# Editing a nanobody against a molybdopterin synthase sulfur carrier subunit

The target is the molybdopterin synthase sulfur carrier subunit from Chloroflexota, possibly one domain of it: MITVTVRFFAGHRDIVGRAEAQYTLTEGTTLGQLWEQLIAEYPRLAGYTGRLLFAVNQQFAQPATVLSDGDEVAFIPPVSGGRSDDV

The starting binder is a 117-residue nanobody: QVQLQESGGGLVQAGGSLRLSCAASGSSFEIAMVGWYRQAPGKQRELVAVIIDEETMYADSVKGRFTISRDNAKNTVYLQMDSLRPEDTAVYYCNAAVDIGFRQSYWGQGTQVTVSS

Here is the predicted structure of the unmutated complex.
């Protein structure tokens, strides 16, 4: 088992109700799998799928990135309130 | 309407430093998020750094060498670029998400950075 800290911004923070939370995950869990777990817990996040930026430890990362114990994860929502735009 | 103006580009030797500025101007706005992008000739534009809610995030290729920061009093975001390499040669653009009653994003015109070996 690993423990990661997830930081939430903007619309994600509003949906989840807090700026950060800790998650205990199975070893080998990827960023993308963590996102799917968050959607299962907070269905309103589903609309951001495919339109967000991932980061691990302040470095941009891909959904296939395997998480490690103590990682700091950020899911950064799109800039224009649900439209597919730049940062 | 918001306008972004990049500055601080130029020619520098490998190992050197530059500080880029992205100054935002216009009517009544708040900057929500800023990203610095770069585009080398023949390549796609890539995101190198983001600042949101005072959190900073970087591309692997620049982490530890570049630092994004902002001065809210001046409505300006900076990219401090240290230990520059020839592969950092590109046009650098800022993109800002700005709150003007609704969120809208804006691009600057770009500033050239050239790193000689």
């Amino acid at each position: 088992m690993i423990t990661v800290t997830v930081r939430f911004f903007a619309g994600h923070r509003d949906i989840v109700g807090r700026a950060e939370a800790q998650y205990t995950l199975t070893e080998g869990t990827t960023l993308g799998q963590l996102w799917e777990q968050l959607i299962a817990e907070y269905p309103r996040l589903a609309g951001y799928t495919g339109r967000l930026l991932f980061a691990v430890n302040q470095q941009f990362a891909q959904p296939a990135t395997v998480l490690s114990d103590g990682d700091e994860v950020a899911f950064i929502p799109p800039v224009s309130g649900g439209r597919s735009d730049d940062v | 309407q918001v306008q972004l103006q990049e500055s601080g580009g130029g020619l520098v030797q490998a190992g050197g430093s530059l500080r880029l500025s992205c100054a935002a101007s216009g009517s009544s706005f708040e900057i929500a998020m800023v990203g610095w992008y770069r585009q080398a000739p023949g390549k796609q534009r890539e995101l190198v750094a983001v600042i949101i809610d005072e959190e900073t995030m970087y591309a692997d290729s620049v982490k530890g060498r570049f630092t994004i920061s902002r001065d809210n009093a001046k409505n300006t975001v900076y990219l401090q670029m240290d230990s520059l390499r020839p592969e950092d040669t590109a046009v650098y653009y800022c993109n800002a998400a700005v709150d003007i009653g609704f969120r809208q994003s804006y691009w600057g015109q770009g500033t050239q950075v050239t790193v000689s070996s």

The site on the target includes strand residues such as Arg7, Ala55, Ala74 and Ile76, the helix residue Arg13, and loops bearing Phe9, Gln58 to Phe60, Pro77 to Gly81, and Val87. Residues are numbered sequentially along each chain, without an antibody numbering scheme.

All structures and outcomes here come from computation, and none has been measured. Each design is compared with the baseline, the best design up to that point.

## Design 1: G35V

With G35V, does the binder become less sticky toward the target?

Prediction: No, it is about equally sticky, and the baseline stands. Gly35 in CDR1 only grazes the target's Val87, whereas valine rests against Val79. Elsewhere, the binder's Ala59 loses contact with the target's Phe60, so gain and loss may cancel.

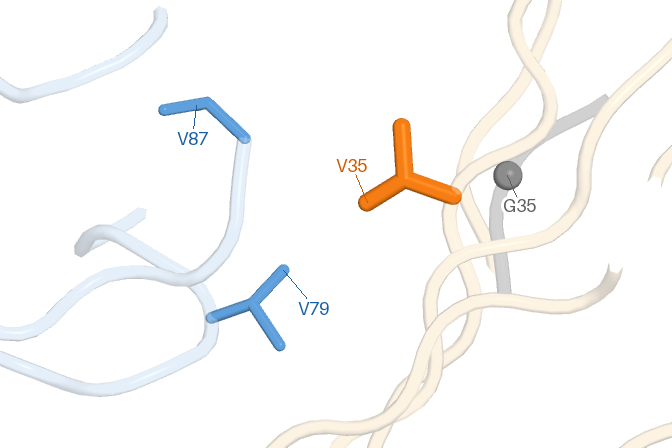
G35V near the target's Val79 and Val87, with the old side chain gray, the new one orange and target residues blue. In every panel, a dashed line is a polar contact in that particular model; some don't hold up in repeat predictions, and the text doesn't count them.

## Design 2: V50G and Q104E

If V50G and Q104E are introduced together, what happens to binding?

Prediction: Binding drops sharply, and both edits are discarded. Val50 in CDR2 lies against the target's Phe60, while Gln104 in CDR3 just brushes its Arg83. The variant has no reliable docked structure. Losing a hydrophobic side chain beside Phe60 is a plausible cause, but the edits cannot be separated.

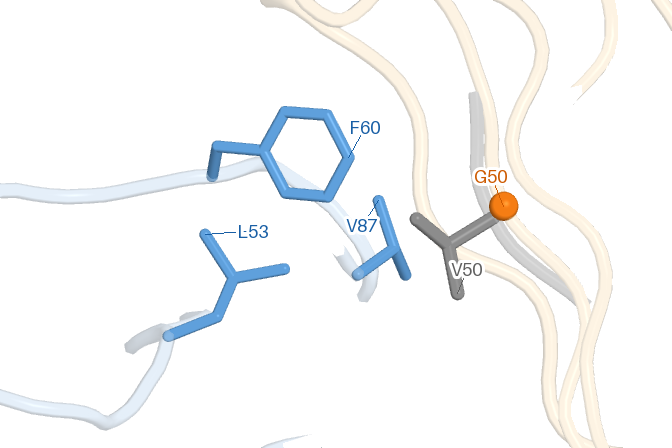
V50G near the target's Leu53, Phe60 and Val87, with the variant laid onto the earlier pose.

## Design 3: D53V

What is the expected effect of D53V on binding?

Prediction: It is expected to diminish binding, so Asp53 stays. This CDR2 aspartate touches the target's Phe9 and forms a salt bridge with its Arg13. Valine meets Phe9 and Val79 in an altered pose. Those nonpolar contacts apparently do not replace the charge pair.

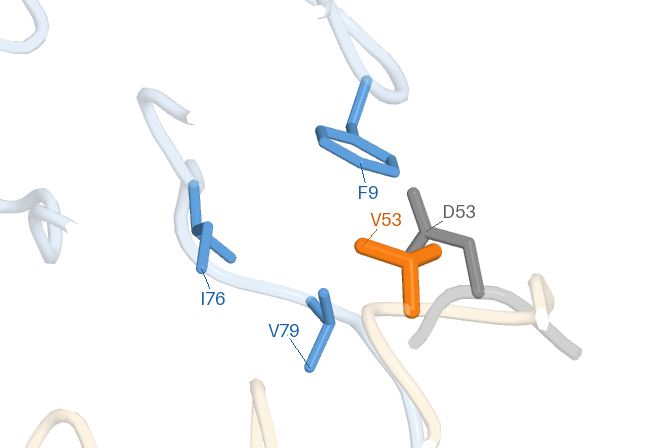
D53V near the target's Phe9, Ile76 and Val79, with the old binder laid onto the new pose.

## Design 4: S105Q

Does S105Q loosen the binder's hold on the target?

Prediction: Yes, greatly, and the edit is dropped. Ser105 in CDR3 only skims the target's Val79 and Ser80, yet glutamine leaves the binder without a convincing pose. Such light contacts do not explain so large a loss.

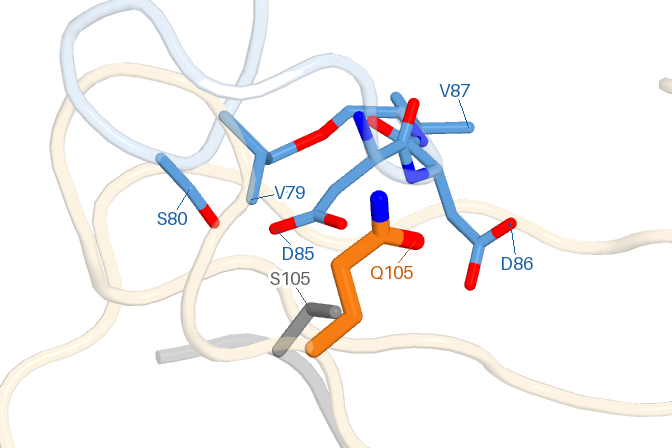
S105Q near the target's Val79, Ser80 and Asp85 to Val87, with the variant laid onto the earlier pose.

## Design 5: V50Y

What happens to binding with V50Y?

Prediction: Binding falls steeply, so Val50 remains. Valine packs against the target's Phe60, but the tyrosine variant cannot be docked with confidence. Together with the glycine design, this suggests a snug space suited to a small hydrophobic side chain.

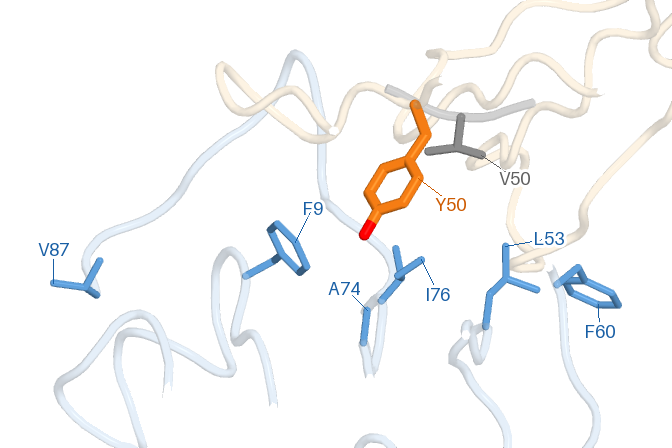
V50Y near the target's Phe9, Leu53, Phe60, Ala74, Ile76 and Val87.

## Design 6: D53W

What effect is D53W expected to have?

Prediction: It should diminish binding severely, and the baseline is unchanged. Aspartate touches the target's Phe9 and pairs with Arg13, whereas tryptophan yields no dependable pose. Like valine, it removes the negative charge, and its bulk may add to the cost.

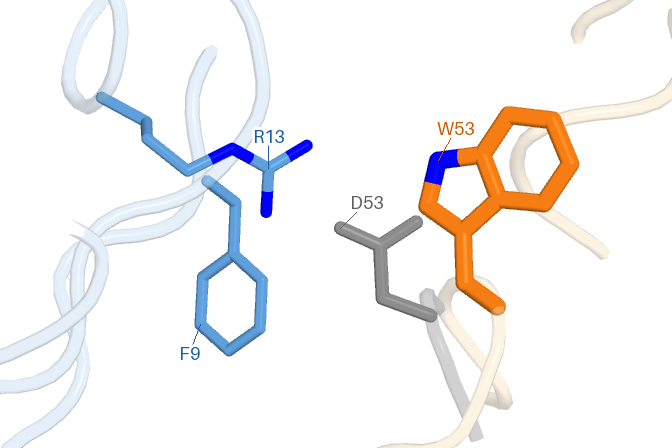
D53W near the target's Phe9 and Arg13, with the variant laid onto the earlier pose.

## Design 7: E55Q and M57V

With E55Q and M57V, is the binder less sticky?

Prediction: No, it is about as sticky, and neither CDR2 edit is kept. Gln55 retains glutamate's contact with the target's Phe9 and adds a hydrogen bond to Arg7. Val57, like methionine, touches the target's Ala55, Gln58 and Phe60, but trades Ile76 for Gln59. The edits may each be neutral or may offset one another.

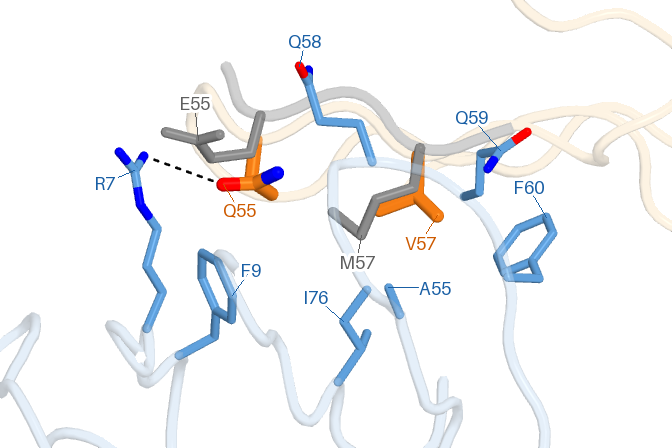
M57V and E55Q near the target's Arg7, Phe9, Ala55, Gln58 to Phe60, and Ile76.

## Design 8: E55F

If E55F is introduced, what happens to binding?

Prediction: Binding increases, and this design becomes the baseline. Glutamate packs only against the target's Phe9, while phenylalanine also reaches Gln58, Glu72 and Ala74. The broad ring probably helps by covering more surface, and it removes a negative charge from the vicinity of Glu72.

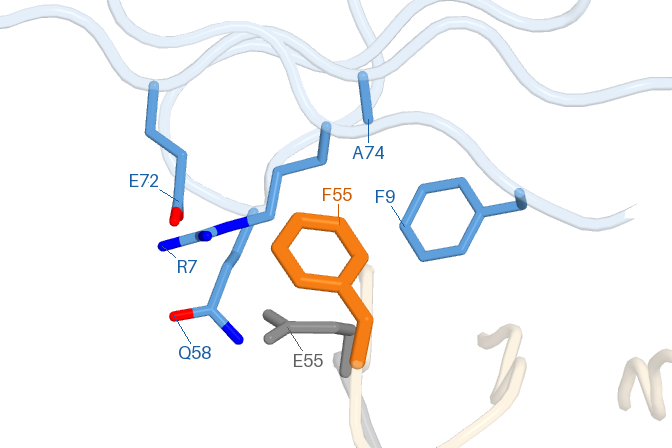
E55F near the target's Arg7, Phe9, Gln58, Glu72 and Ala74.

## Design 9: D53Y and Q104D

What is the expected effect of D53Y with Q104D?

Prediction: The pair is expected to weaken binding and is set aside. Tyr53 leans on the target's Phe9 but gives up aspartate's salt bridge to Arg13. Binder position 104 makes no lasting contact before or after. The lost bridge fits the other results at position 53, although Q104D may contribute.

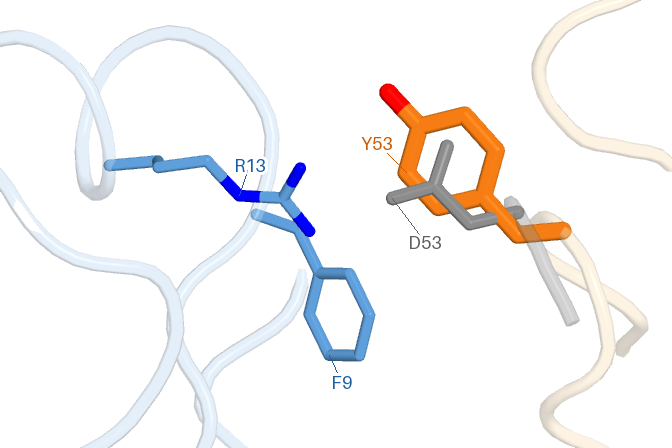
D53Y near the target's Phe9 and Arg13.

## Design 10: F102Y

Does F102Y make the binder less sticky?

Prediction: No, it holds about equally well, and the baseline stands. Phe102 in CDR3 sits against the target's Ala10 and Pro77, while tyrosine has no persistent contact. That packing therefore seems dispensable.

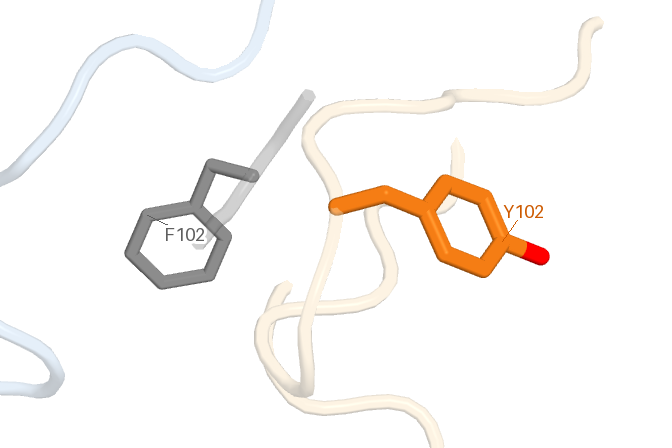
F102Y, with the old binder laid onto the new pose and no target residue close enough to draw.

## Design 11: T56E

What happens to binding on introducing T56E?

Prediction: Binding stays roughly put, and the edit is not adopted. Thr56 in CDR2 hydrogen-bonds to the target's Gln58 through both backbone and side chain. Glutamate keeps only the backbone bond, which suggests that the threonine hydroxyl is not essential.

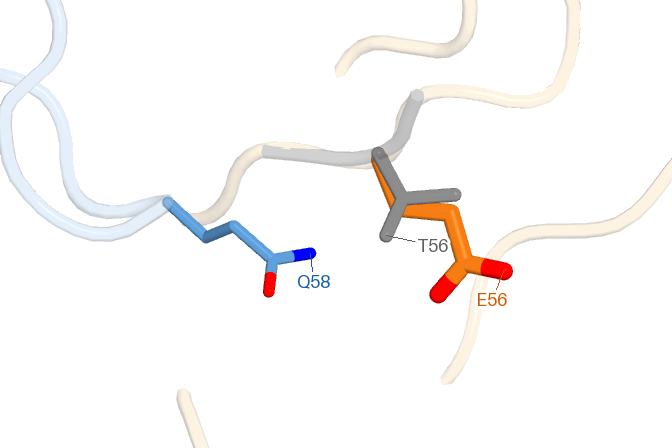
T56E beside the target's Gln58.

## Design 12: F55L and R103G

How are F55L and R103G together expected to affect binding?

Prediction: They should reduce it drastically, and neither is kept. Phe55 spans the target's Phe9, Gln58, Glu72 and Ala74, while Arg103 in CDR3 has no stable contact. The variant finds no trustworthy pose. Ring loss alone is an unlikely explanation, since the starting design docks with glutamate at 55. Glycine might loosen CDR3, but neither edit is isolated.

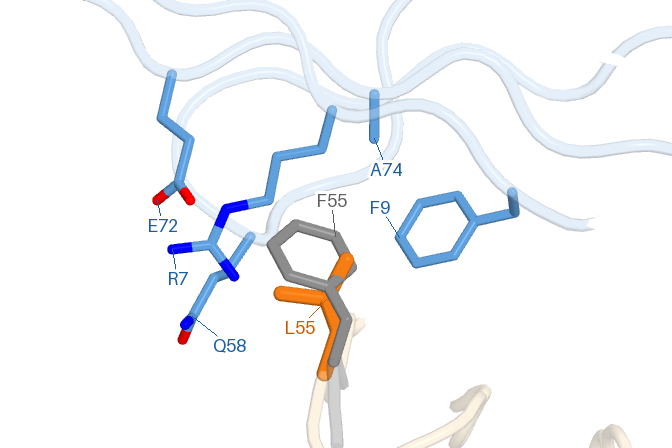
F55L near the target's Arg7, Phe9, Gln58, Glu72 and Ala74.

## Design 13: F55K and R103K

With F55K and R103K, does the binder become less sticky?

Prediction: Yes, less sticky, so the baseline holds. Lys55 gives up the ring's contacts and lies against the target's Arg7, bringing positive charges together. Neither arginine nor lysine at binder position 103 engages the target steadily. Lost packing and repulsion at 55 are the likelier causes, though the edits come as a pair.

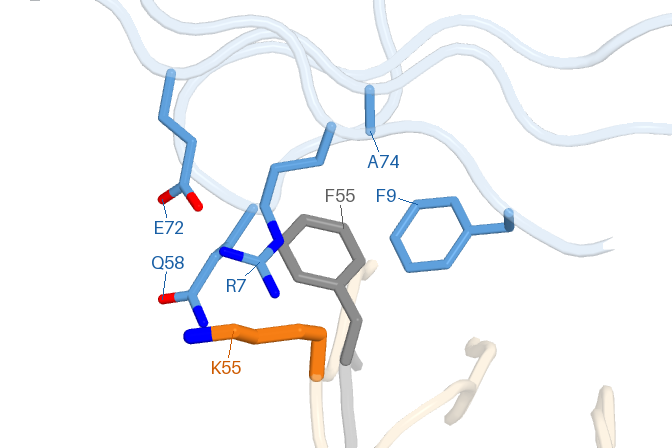
F55K near the target's Arg7, Phe9, Gln58, Glu72 and Ala74.

## Design 14: I52F

If I52F is introduced, how does binding respond?

Prediction: Binding decreases greatly, and Ile52 stays. This CDR2 isoleucine nestles against the target's Phe9, while the phenylalanine variant has no credible pose. Both are hydrophobic, so the ring's size or shape is the probable obstacle.

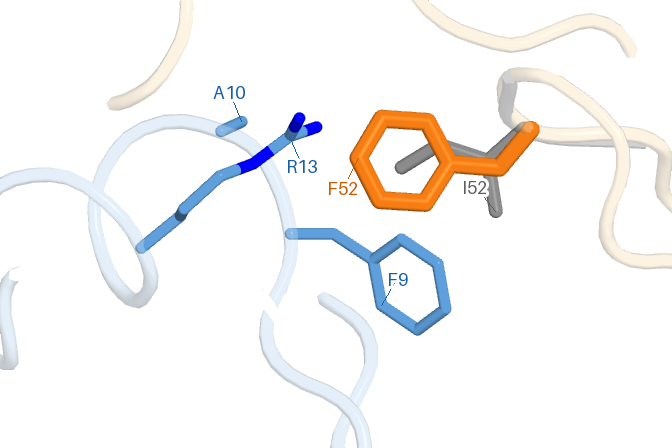
I52F near the target's Phe9, Ala10 and Arg13, with the variant laid onto the earlier pose.

## Design 15: R103S

What is the expected effect of R103S?

Prediction: It should have little effect, and it is not carried forward. Arginine makes no steady contact here, and serine merely brushes the target's Ser80. The baseline does not appear to need this positive charge.

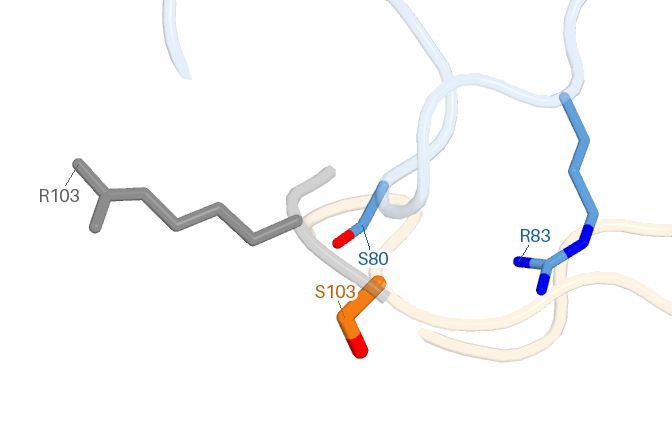
R103S near the target's Ser80 and Arg83.

## Design 16: T56L

Does T56L weaken the binder's grip?

Prediction: Yes, it weakens it, so Thr56 remains. Leucine only grazes the target's Gln58, losing both the side-chain and backbone hydrogen bonds. Since glutamate preserves the backbone bond and is tolerated, that bond seems the more important one.

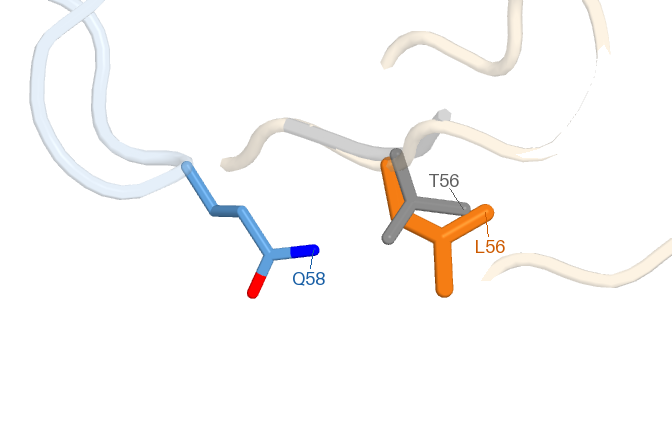
T56L beside the target's Gln58.

## Design 17: M57F and F102R

What happens to binding when M57F and F102R are combined?

Prediction: Binding increases, and both edits enter the baseline. Phe57 keeps methionine's contacts with the target's Ala55, Gln58, Phe60 and Ile76, and adds Phe9 and Ala74. Arg102 gives up phenylalanine's packing on the target's Ala10 and Pro77 and finds no steady partner.

Meanwhile, the binder's Phe55 loses touch with Gln58, Glu72 and Ala74, and its Arg103 approaches the target's like-charged Arg51. Fuller coverage of a largely hydrophobic patch by Phe57 could outweigh these costs, but neither edit can be credited alone.

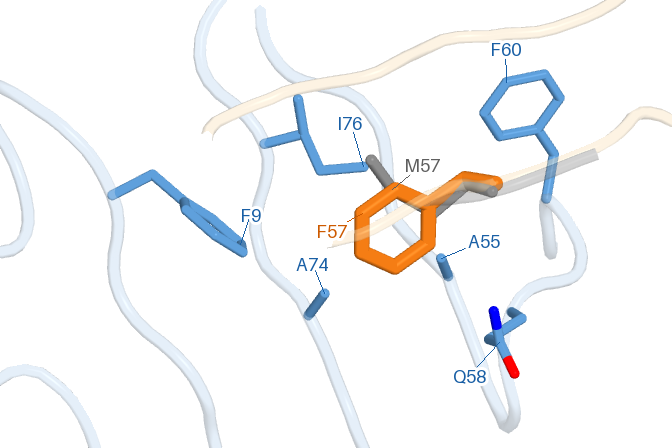
M57F near the target's Phe9, Ala55, Gln58, Phe60, Ala74 and Ile76.

## Design 18: M33R

What effect is M33R expected to have on binding?

Prediction: It is expected to enhance binding, and it joins the baseline. Met33 in CDR1 rests on the target's Val79. Arginine keeps that contact and hydrogen-bonds to the backbone of the target's Pro77 and Val87. Its long stem can pack while its tip donates to backbone oxygens, which probably explains the gain.

Elsewhere, the binder's Tyr37 gains a hydrogen bond to the Val87 backbone, Asp53 packs against Phe9, and Arg103 meets Ser80.

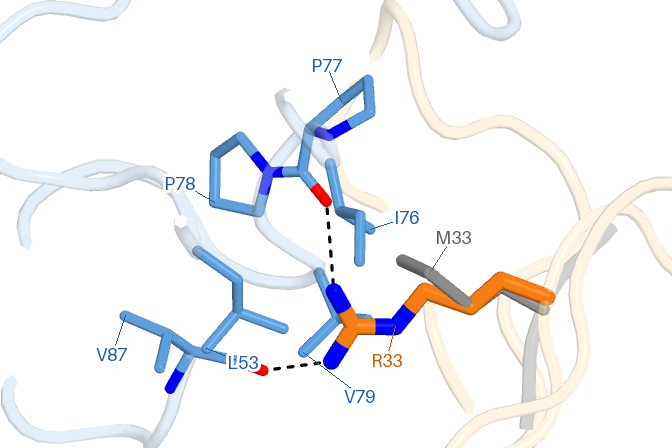
M33R near the target's Leu53, Ile76 to Val79, and Val87.

## The resulting nanobody

The best design overall carries M33R, E55F, M57F and F102R. It is predicted to bind far better than the starting design, with a confidently modelled interface.

Its sequence is: QVQLQESGGGLVQAGGSLRLSCAASGSSFEIARVGWYRQAPGKQRELVAVIIDEFTFYADSVKGRFTISRDNAKNTVYLQMDSLRPEDTAVYYCNAAVDIGRRQSYWGQGTQVTVSS

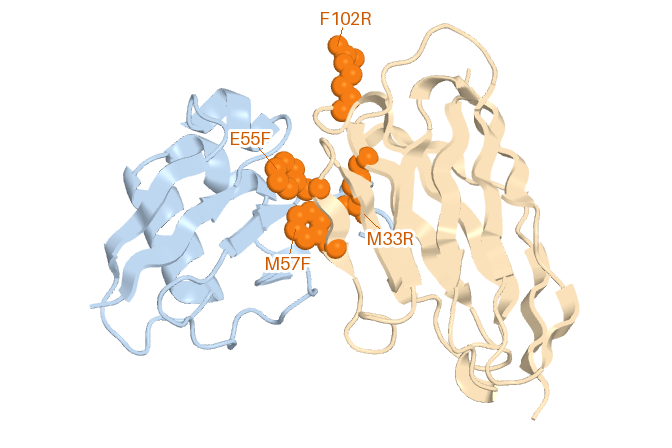
The whole final complex, with the target pale blue, the binder pale orange and the side chains that differ from the start as orange spheres.

## What this target wants from a binder

The predictions favor a CDR2 fitted closely around the target's Phe9 and Phe60. They support compact aliphatic side chains at binder positions 50 and 52, an aspartate at 53 to pair with the target's Arg13, and phenylalanine at 55. Phenylalanine also appears to suit 57, although its gain comes alongside F102R.

The favored polar contacts are the backbone bond from binder position 56 to the target's Gln58, and an arginine at 33 reaching the backbone of Pro77 and Val87. The binder's Tyr37, Leu47, Tyr58, Asp60 and Lys63 also hold the modelled interface, but no design varies them.

The predictions argue against aromatic rings at binder positions 50 and 52, loss of the acid at 53, leucine at 56 and glutamine at 105. Glycine at 50 or 103 and leucine or lysine at 55 are also suspect, on evidence from paired edits. Positions 102 and 103 otherwise look tolerant of the changes tried.